Scientist: The target is an SCP2 sterol-binding domain-containing protein from Amphritea sp., possibly just one domain of it. The site spans helices and a neighboring strand and loop.

Target sequence: MSDTQAMFEEMVGRFSSSAANGLDAVFQYKLDEGDAYFAAISEGDCTLGKGEHDDPSVVLLMDNQTFSEVLSGEANGMQAFMSGKIRAEGDIMLATRLETLFPVG

Starting nanobody, numbered sequentially along the chain: EVQLVESGGGLVQAGGSLRLSCAASGSTFSSNLTRWYRQAPGKQRELVASIINNGVRFYVDSVKGRFTISRDNAENTLYLQMNSLKPEDTAVYYCWDQESFFTAVDYWGQGTQVTVSS

The predicted pose of the binder on its target:
């Protein structure tokens, strides 16, 4: 298991089904290096997929350091989004929900 | 298609104030996220401030406490209030809007010059 895959598995393991509140969405992650991953939320569950999803709701682009720092809590995710360290394409308001869907411990 | 038009730039003494405006000409802003950037001579274009429609604001450290970003959705206008201006704030200021739904297209204004004399 790659370090990147382990980080995405940890992120998905933090998923809050109560915060989803009926959300159906696919969050596609693309890092500067390595494989892409997506988190698919449906019916209060979240599943991690490897690669690119055919129909993502939002695509999140960031470098690997930004992803690692947000996951660890060293960087604030909302601040990273607002400052452009995380770029969102598609339904960009979904990016504002990431902290409640995948809280940092 | 969105066309962004900045105004309000000019020459001002250090310590002074300016208010920049950005109007979306021909249509509304495309996204819920809008920003101001600036580019000083010989430097890369840098983020200054961002605002999202739910009211969350972001400022780079060099302008915190001096600049205020705001957006009037009824008037379809983005503002940057710049107080306590310093010579280091001299730059061309650009309005930015991102295509919300269908493409990865960014919209930029042509910029407005701000010059702060010592």

Colleague: All structures and outcomes here are computed predictions, with no laboratory measurement behind them. Initially, the binder's Leu33, Ser50, Ile52, Val56 and Phe58 surround the target's Met82, while its Gln98 and Asp106, in CDR3, meet the target's Arg87.

Scientist: What happens with L33G, F58V and F101Y, one swap in each CDR?

Colleague: The candidate scores far below the start, with no reliable pose. Leu33 lay against the target's Phe81 and Met82, Phe58 against Met82 and Ser83, and Phe101 only grazed Gly90. Lost hydrophobic bulk is a plausible cause, though no swap is isolated.

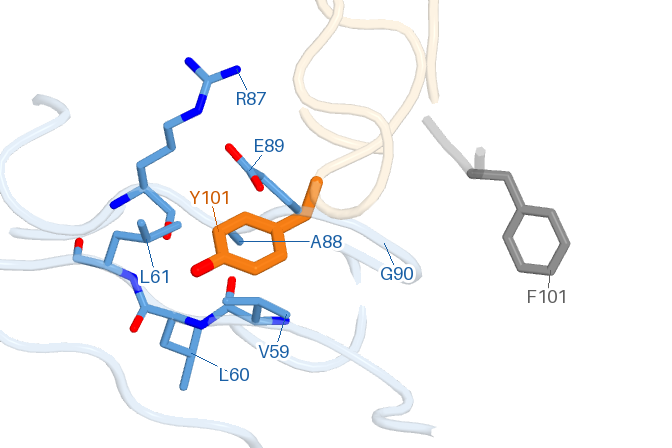
F101Y overlaid on the earlier pose near Arg87 to Gly90, with the old side chain gray, the new one orange and target residues blue. Only one of the repeated predictions is pictured each time, with dashes for its possible hydrogen bonds; only those that persist from model to model count as bonds in the text.

Scientist: And L33T alone?

Colleague: It is predicted to destabilize the complex greatly, leaving the placement uncertain. Threonine is shorter and more polar than leucine, so it probably covers the target's Phe81 and Met82 poorly.

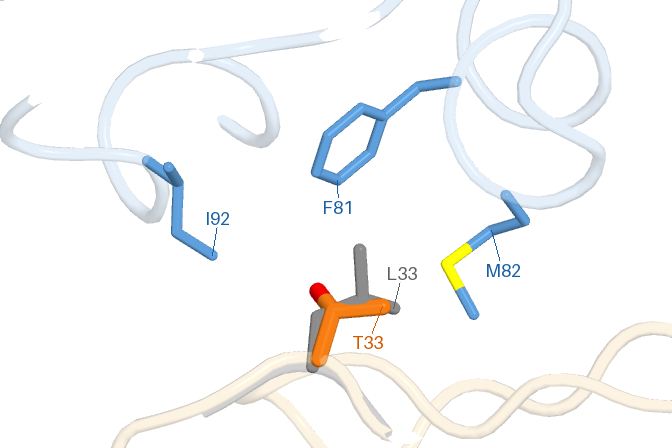
L33T overlaid on the earlier pose beside Phe81, Met82 and Ile92.

Scientist: How about I51F, I52P and F58H in CDR2?

Colleague: The modelled interaction gets much weaker, and no dependable arrangement emerges. Ile51 was peripheral, but Ile52 touched the target's Phe81, Met82 and Met93. Proline may distort the loop, and histidine puts a polar ring beside Met82.

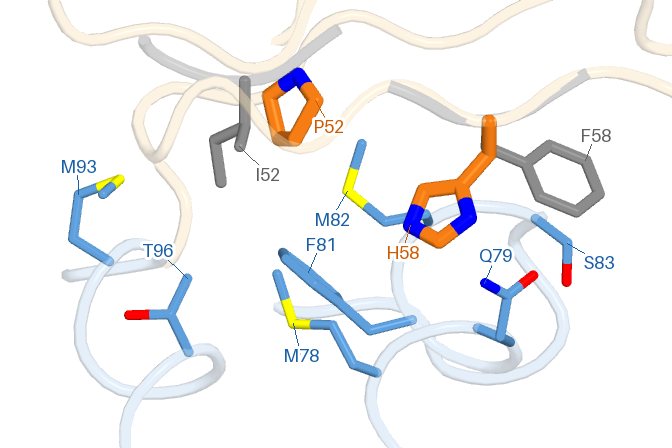
I52P and F58H overlaid on the earlier pose near Phe81, Met82, Ser83 and Met93.

Scientist: What does D106E do?

Colleague: It scores below the start. Asp106 formed a salt bridge with the target's Arg87, whereas glutamate finds no lasting partner. The binder's Ser100 gains a backbone hydrogen bond with Gly90, but Gln98 loses its bond to Ala88 and Leu33 leaves Phe81. With charge unchanged, the extra length seems to be the problem.

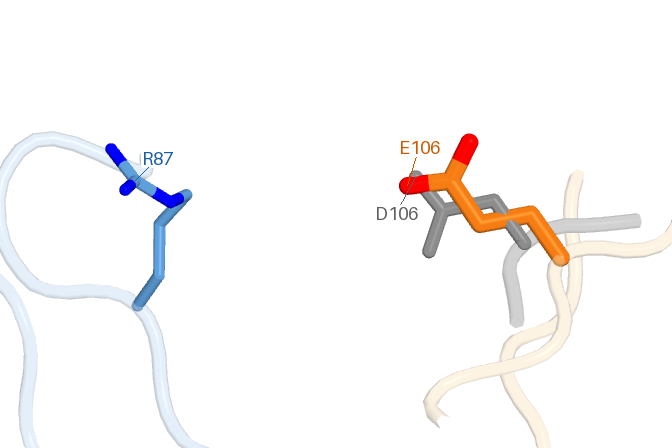
D106E beside the target's Arg87.

Scientist: What about L33I, R35Q, F101V and D106N?

Colleague: These are predicted to destabilize the complex severely, and the pose is unresolved. Asparagine cannot keep the salt bridge to the target's Arg87, and isoleucine reshapes the contact with Phe81 and Met82. The binder's Arg35 and Phe101 made only faint contacts.

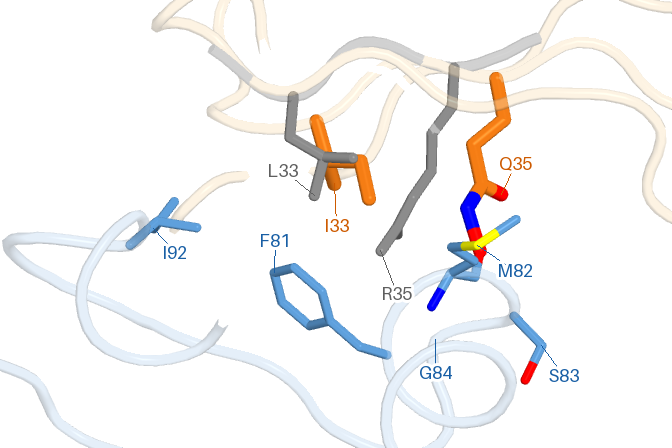
L33I and R35Q near the target's Phe81 to Gly84.

Scientist: And S31N, V56I and F102K?

Colleague: The modelled interaction gets stronger, making this the current lead. Val56 touched only the target's Met82, while the larger isoleucine also reaches Met78 and Thr96. Asn31 stays marginal and Lys102 has no regular partner. Elsewhere, the binder's Arg35 bonds to Met82's backbone, Ile52 reaches Thr96, and Asn53 replaces Asn32 against Met93. Fuller hydrophobic packing may explain the gain, but the swaps share the credit.

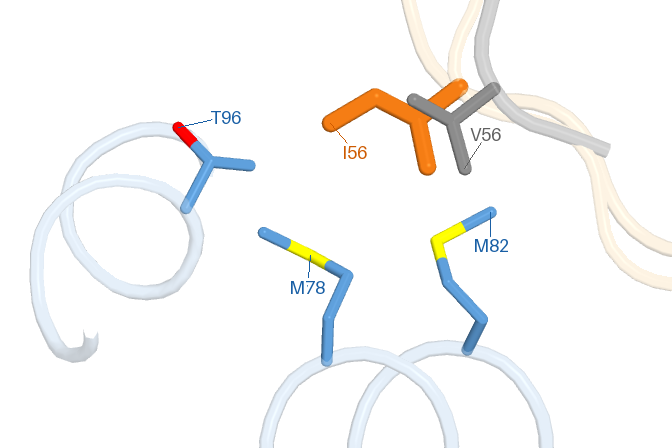
V56I with the target's Met78, Met82 and Thr96.

Scientist: What follows from R35A, I52F, N53T and D106E?

Colleague: The candidate scores far below the current lead and has no trustworthy pose. Alanine cannot make Arg35's hydrogen bond, phenylalanine may crowd Ile52's hydrophobic site, and threonine alters the contact with the target's Met93. D106E was already unfavorable alone.

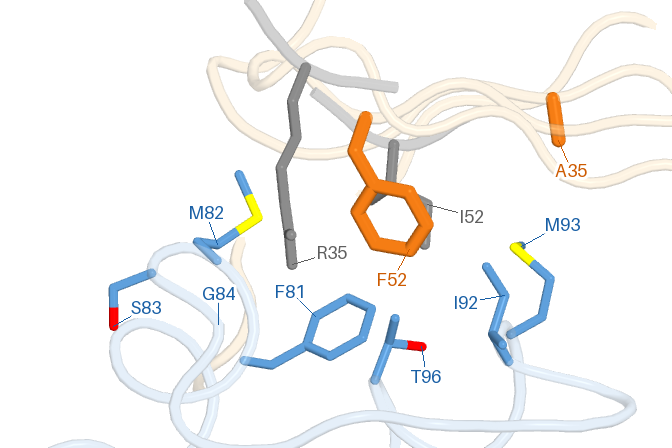
I52F and R35A near Phe81, Met82, Met93 and Thr96.

Scientist: And S50D, I52V, R57H and D106Y?

Colleague: They are predicted to destabilize the complex sharply, leaving the docking unclear. Ser50 hydrogen-bonded to the backbone of the target's Met82, where aspartate may bury a charge. Valine shortens Ile52, and tyrosine forfeits the salt bridge. Arg57 only brushed Met82.

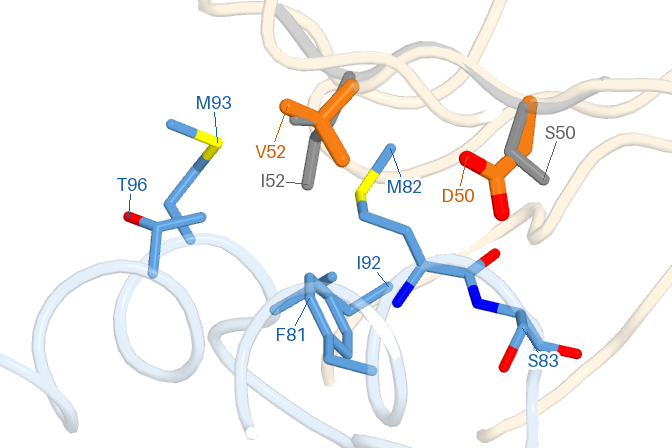
I52V and S50D overlaid on the earlier pose around Phe81, Met82 and Ser83.

Scientist: How do F58V, S100F, F101R and V105D fare?

Colleague: The modelled interaction gets far weaker. Val58 keeps the target's Gln79 and Met82 but loses Ser83. Ser100's hydrogen bonds to the Gly90 and Ile92 backbone vanish, as do Phe101's bond with Gly90 and contact with Asp91. Position 105 loses its light touch on Arg87. CDR3 appears to loosen its hold.

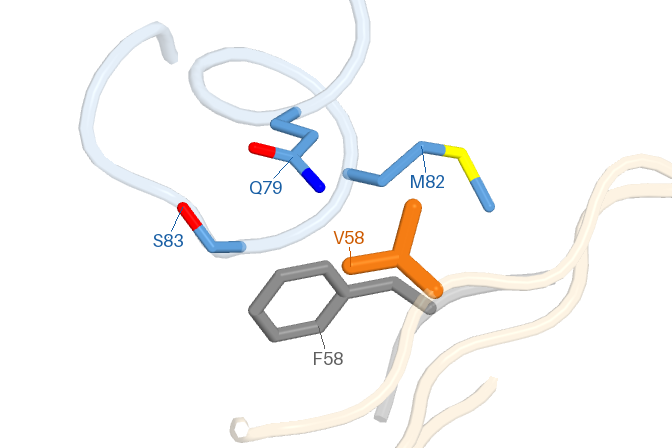
F58V beside Gln79, Met82 and Ser83.

Scientist: What about A104S in CDR3?

Colleague: It is predicted to stabilize the complex and becomes the current lead. Alanine only skimmed the target's Arg87 and Glu89. Serine hydrogen-bonds through its backbone to Arg87, rests against Glu89 and bonds to Gly90's backbone. A small hydroxyl seems well suited to this exposed strand edge.

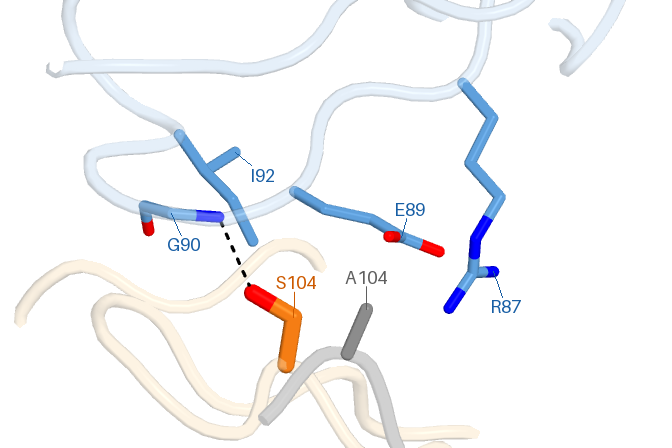
A104S with Arg87, Glu89, Gly90 and Ile92.

Scientist: And L33I by itself?

Colleague: That scores below the current lead. Isoleucine still meets the target's Phe81 and Met82, but the binder's Ile52 and Ile56 both lose Thr96. Branching closer to the backbone may shift the fit.

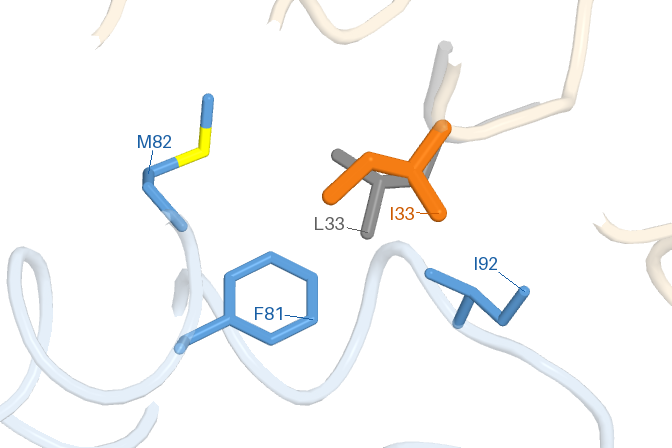
L33I beside Phe81, Met82 and Ile92.

Scientist: What do N31W, R35L, S50W and N54S do?

Colleague: The modelled interaction weakens drastically, with no credible placement. Asn31 and Asn54 lay against the target's Met93 in the current lead, and Arg35 only grazed the helix. Tryptophan could well be too large for Ser50's spot against Met82, though the cause is not isolated.

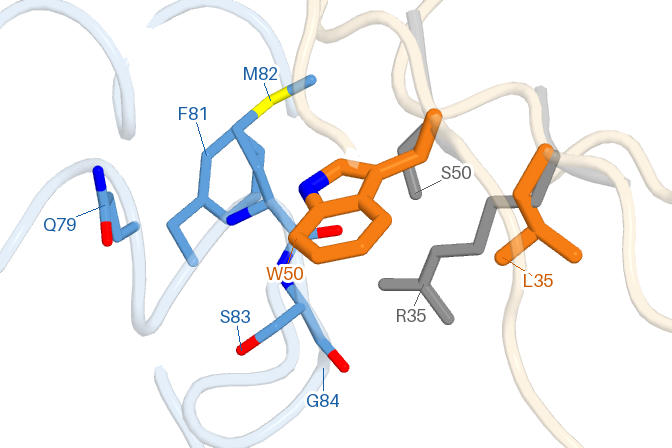
R35L and S50W overlaid on the earlier pose near Phe81 to Gly84.

Scientist: And S50D, N53S and N54H?

Colleague: This candidate scores far below the current lead, its pose undetermined. Both asparagines touched the target's Met93. Aspartate again replaces the serine bonded to Met82's backbone, making it a suspect, although it never appears alone.

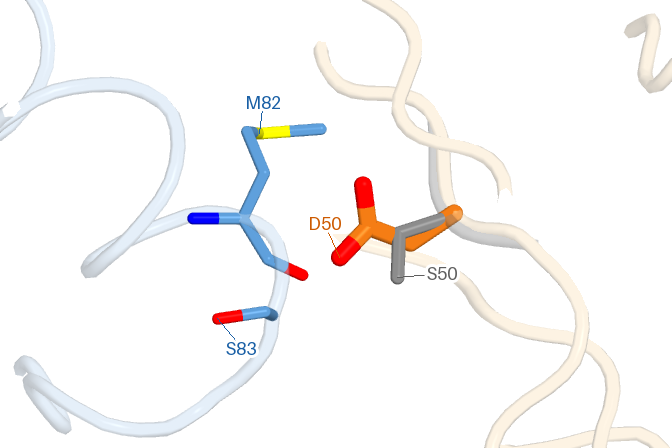
S50D overlaid on the earlier pose beside Met82 and Ser83.

Scientist: How about N53G, N54D, S100N and F101S?

Colleague: Together they are predicted to stabilize the complex, and they carry forward as the current lead. Positions 53 and 54 largely release the target's Met93, so those contacts look dispensable. Asn100 gives up serine's bond to Gly90, keeps the one to Ile92 and adds contact with Asp91. Ser101 loses Asp91 but retains the backbone bond with Gly90, which needs no aromatic ring. The binder's Lys102 now forms a salt bridge with Asp55, which may contribute.

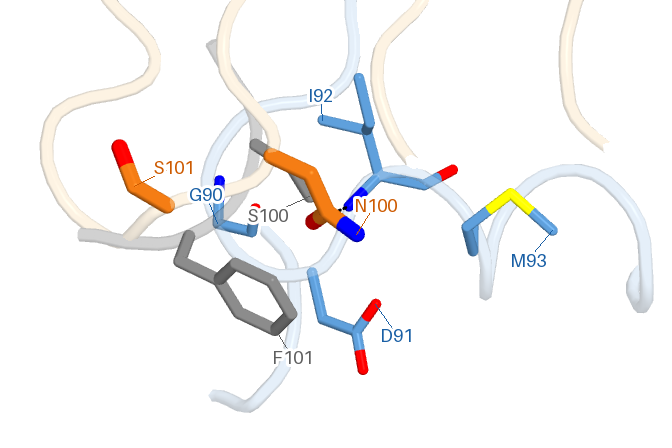
S100N and F101S near Gly90, Asp91 and Ile92.

Scientist: What about L33M, R35V and S104N?

Colleague: The modelled interaction becomes much weaker, and no pose is convincing. Methionine changes the shape facing the target's Phe81 and Met82, valine removes Arg35's light contacts, and asparagine may be too large for Ser104's place along the strand.

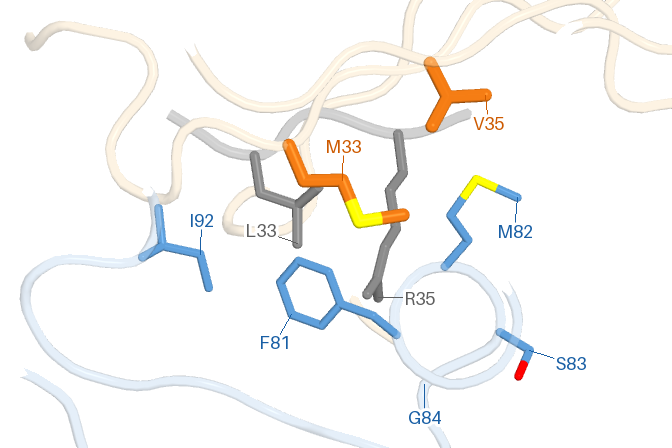
L33M and R35V near Phe81 to Gly84.

Scientist: And F58Y?

Colleague: It scores about level with the current lead, which stays. Either ring lies against the target's Gln79, Met82 and Ser83, so the hydroxyl seems to add little.

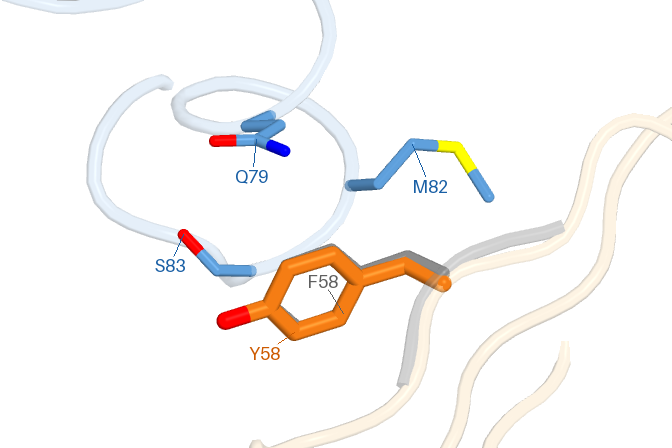
F58Y beside Gln79, Met82 and Ser83.

Scientist: What does S104G do?

Colleague: It is predicted to destabilize the complex. Glycine keeps the backbone bond to the target's Arg87 but loses the Glu89 contact and Gly90 bond, while the binder's Gln98 leaves Ile92. Like the comparison with alanine, this suggests the hydroxyl matters.

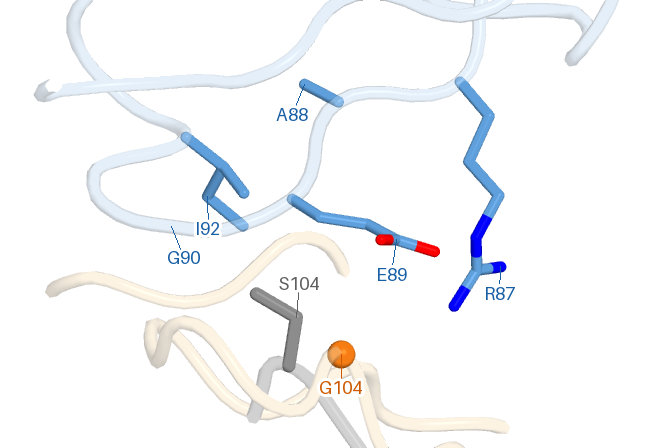
S104G with the target's Arg87 to Gly90 and Ile92.

Scientist: Which design is best overall?

Colleague: The one carrying S31N, N53G, N54D, V56I, S100N, F101S, F102K and A104S. It scores far above the start, with a confidently predicted interface.

Final sequence: EVQLVESGGGLVQAGGSLRLSCAASGSTFSNNLTRWYRQAPGKQRELVASIIGDGIRFYVDSVKGRFTISRDNAENTLYLQMNSLKPEDTAVYYCWDQENSKTSVDYWGQGTQVTVSS

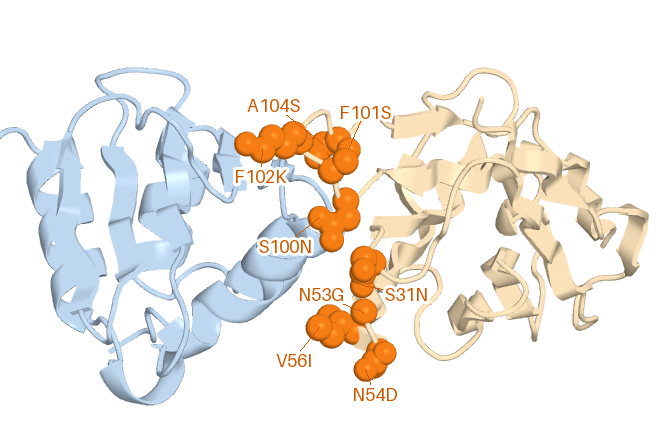
The whole final complex, target pale blue and binder pale orange, with side chains that differ from the start as orange spheres.

Scientist: So what does this target want from a binder?

Colleague: The predictions favor a hydrophobic cradle around the target's Met82 and its neighbors, built from the binder's Leu33, Ile52, Ile56 and phenylalanine or tyrosine at 58, with a small Ser50 bonding to the backbone. Along the target's Arg87 to Ile92, they favor polar CDR3 partners: Gln98, Asn100, the backbone at 101 and especially Ser104. Asp106 pairs with the target's Arg87, and Lys102 with Asp55.

They disfavor threonine or isoleucine at 33, lengthening Asp106 and removing Ser104's hydroxyl. Bulk or charge at 50 and replacements for Ile52 also look risky, though that evidence comes only from combined swaps.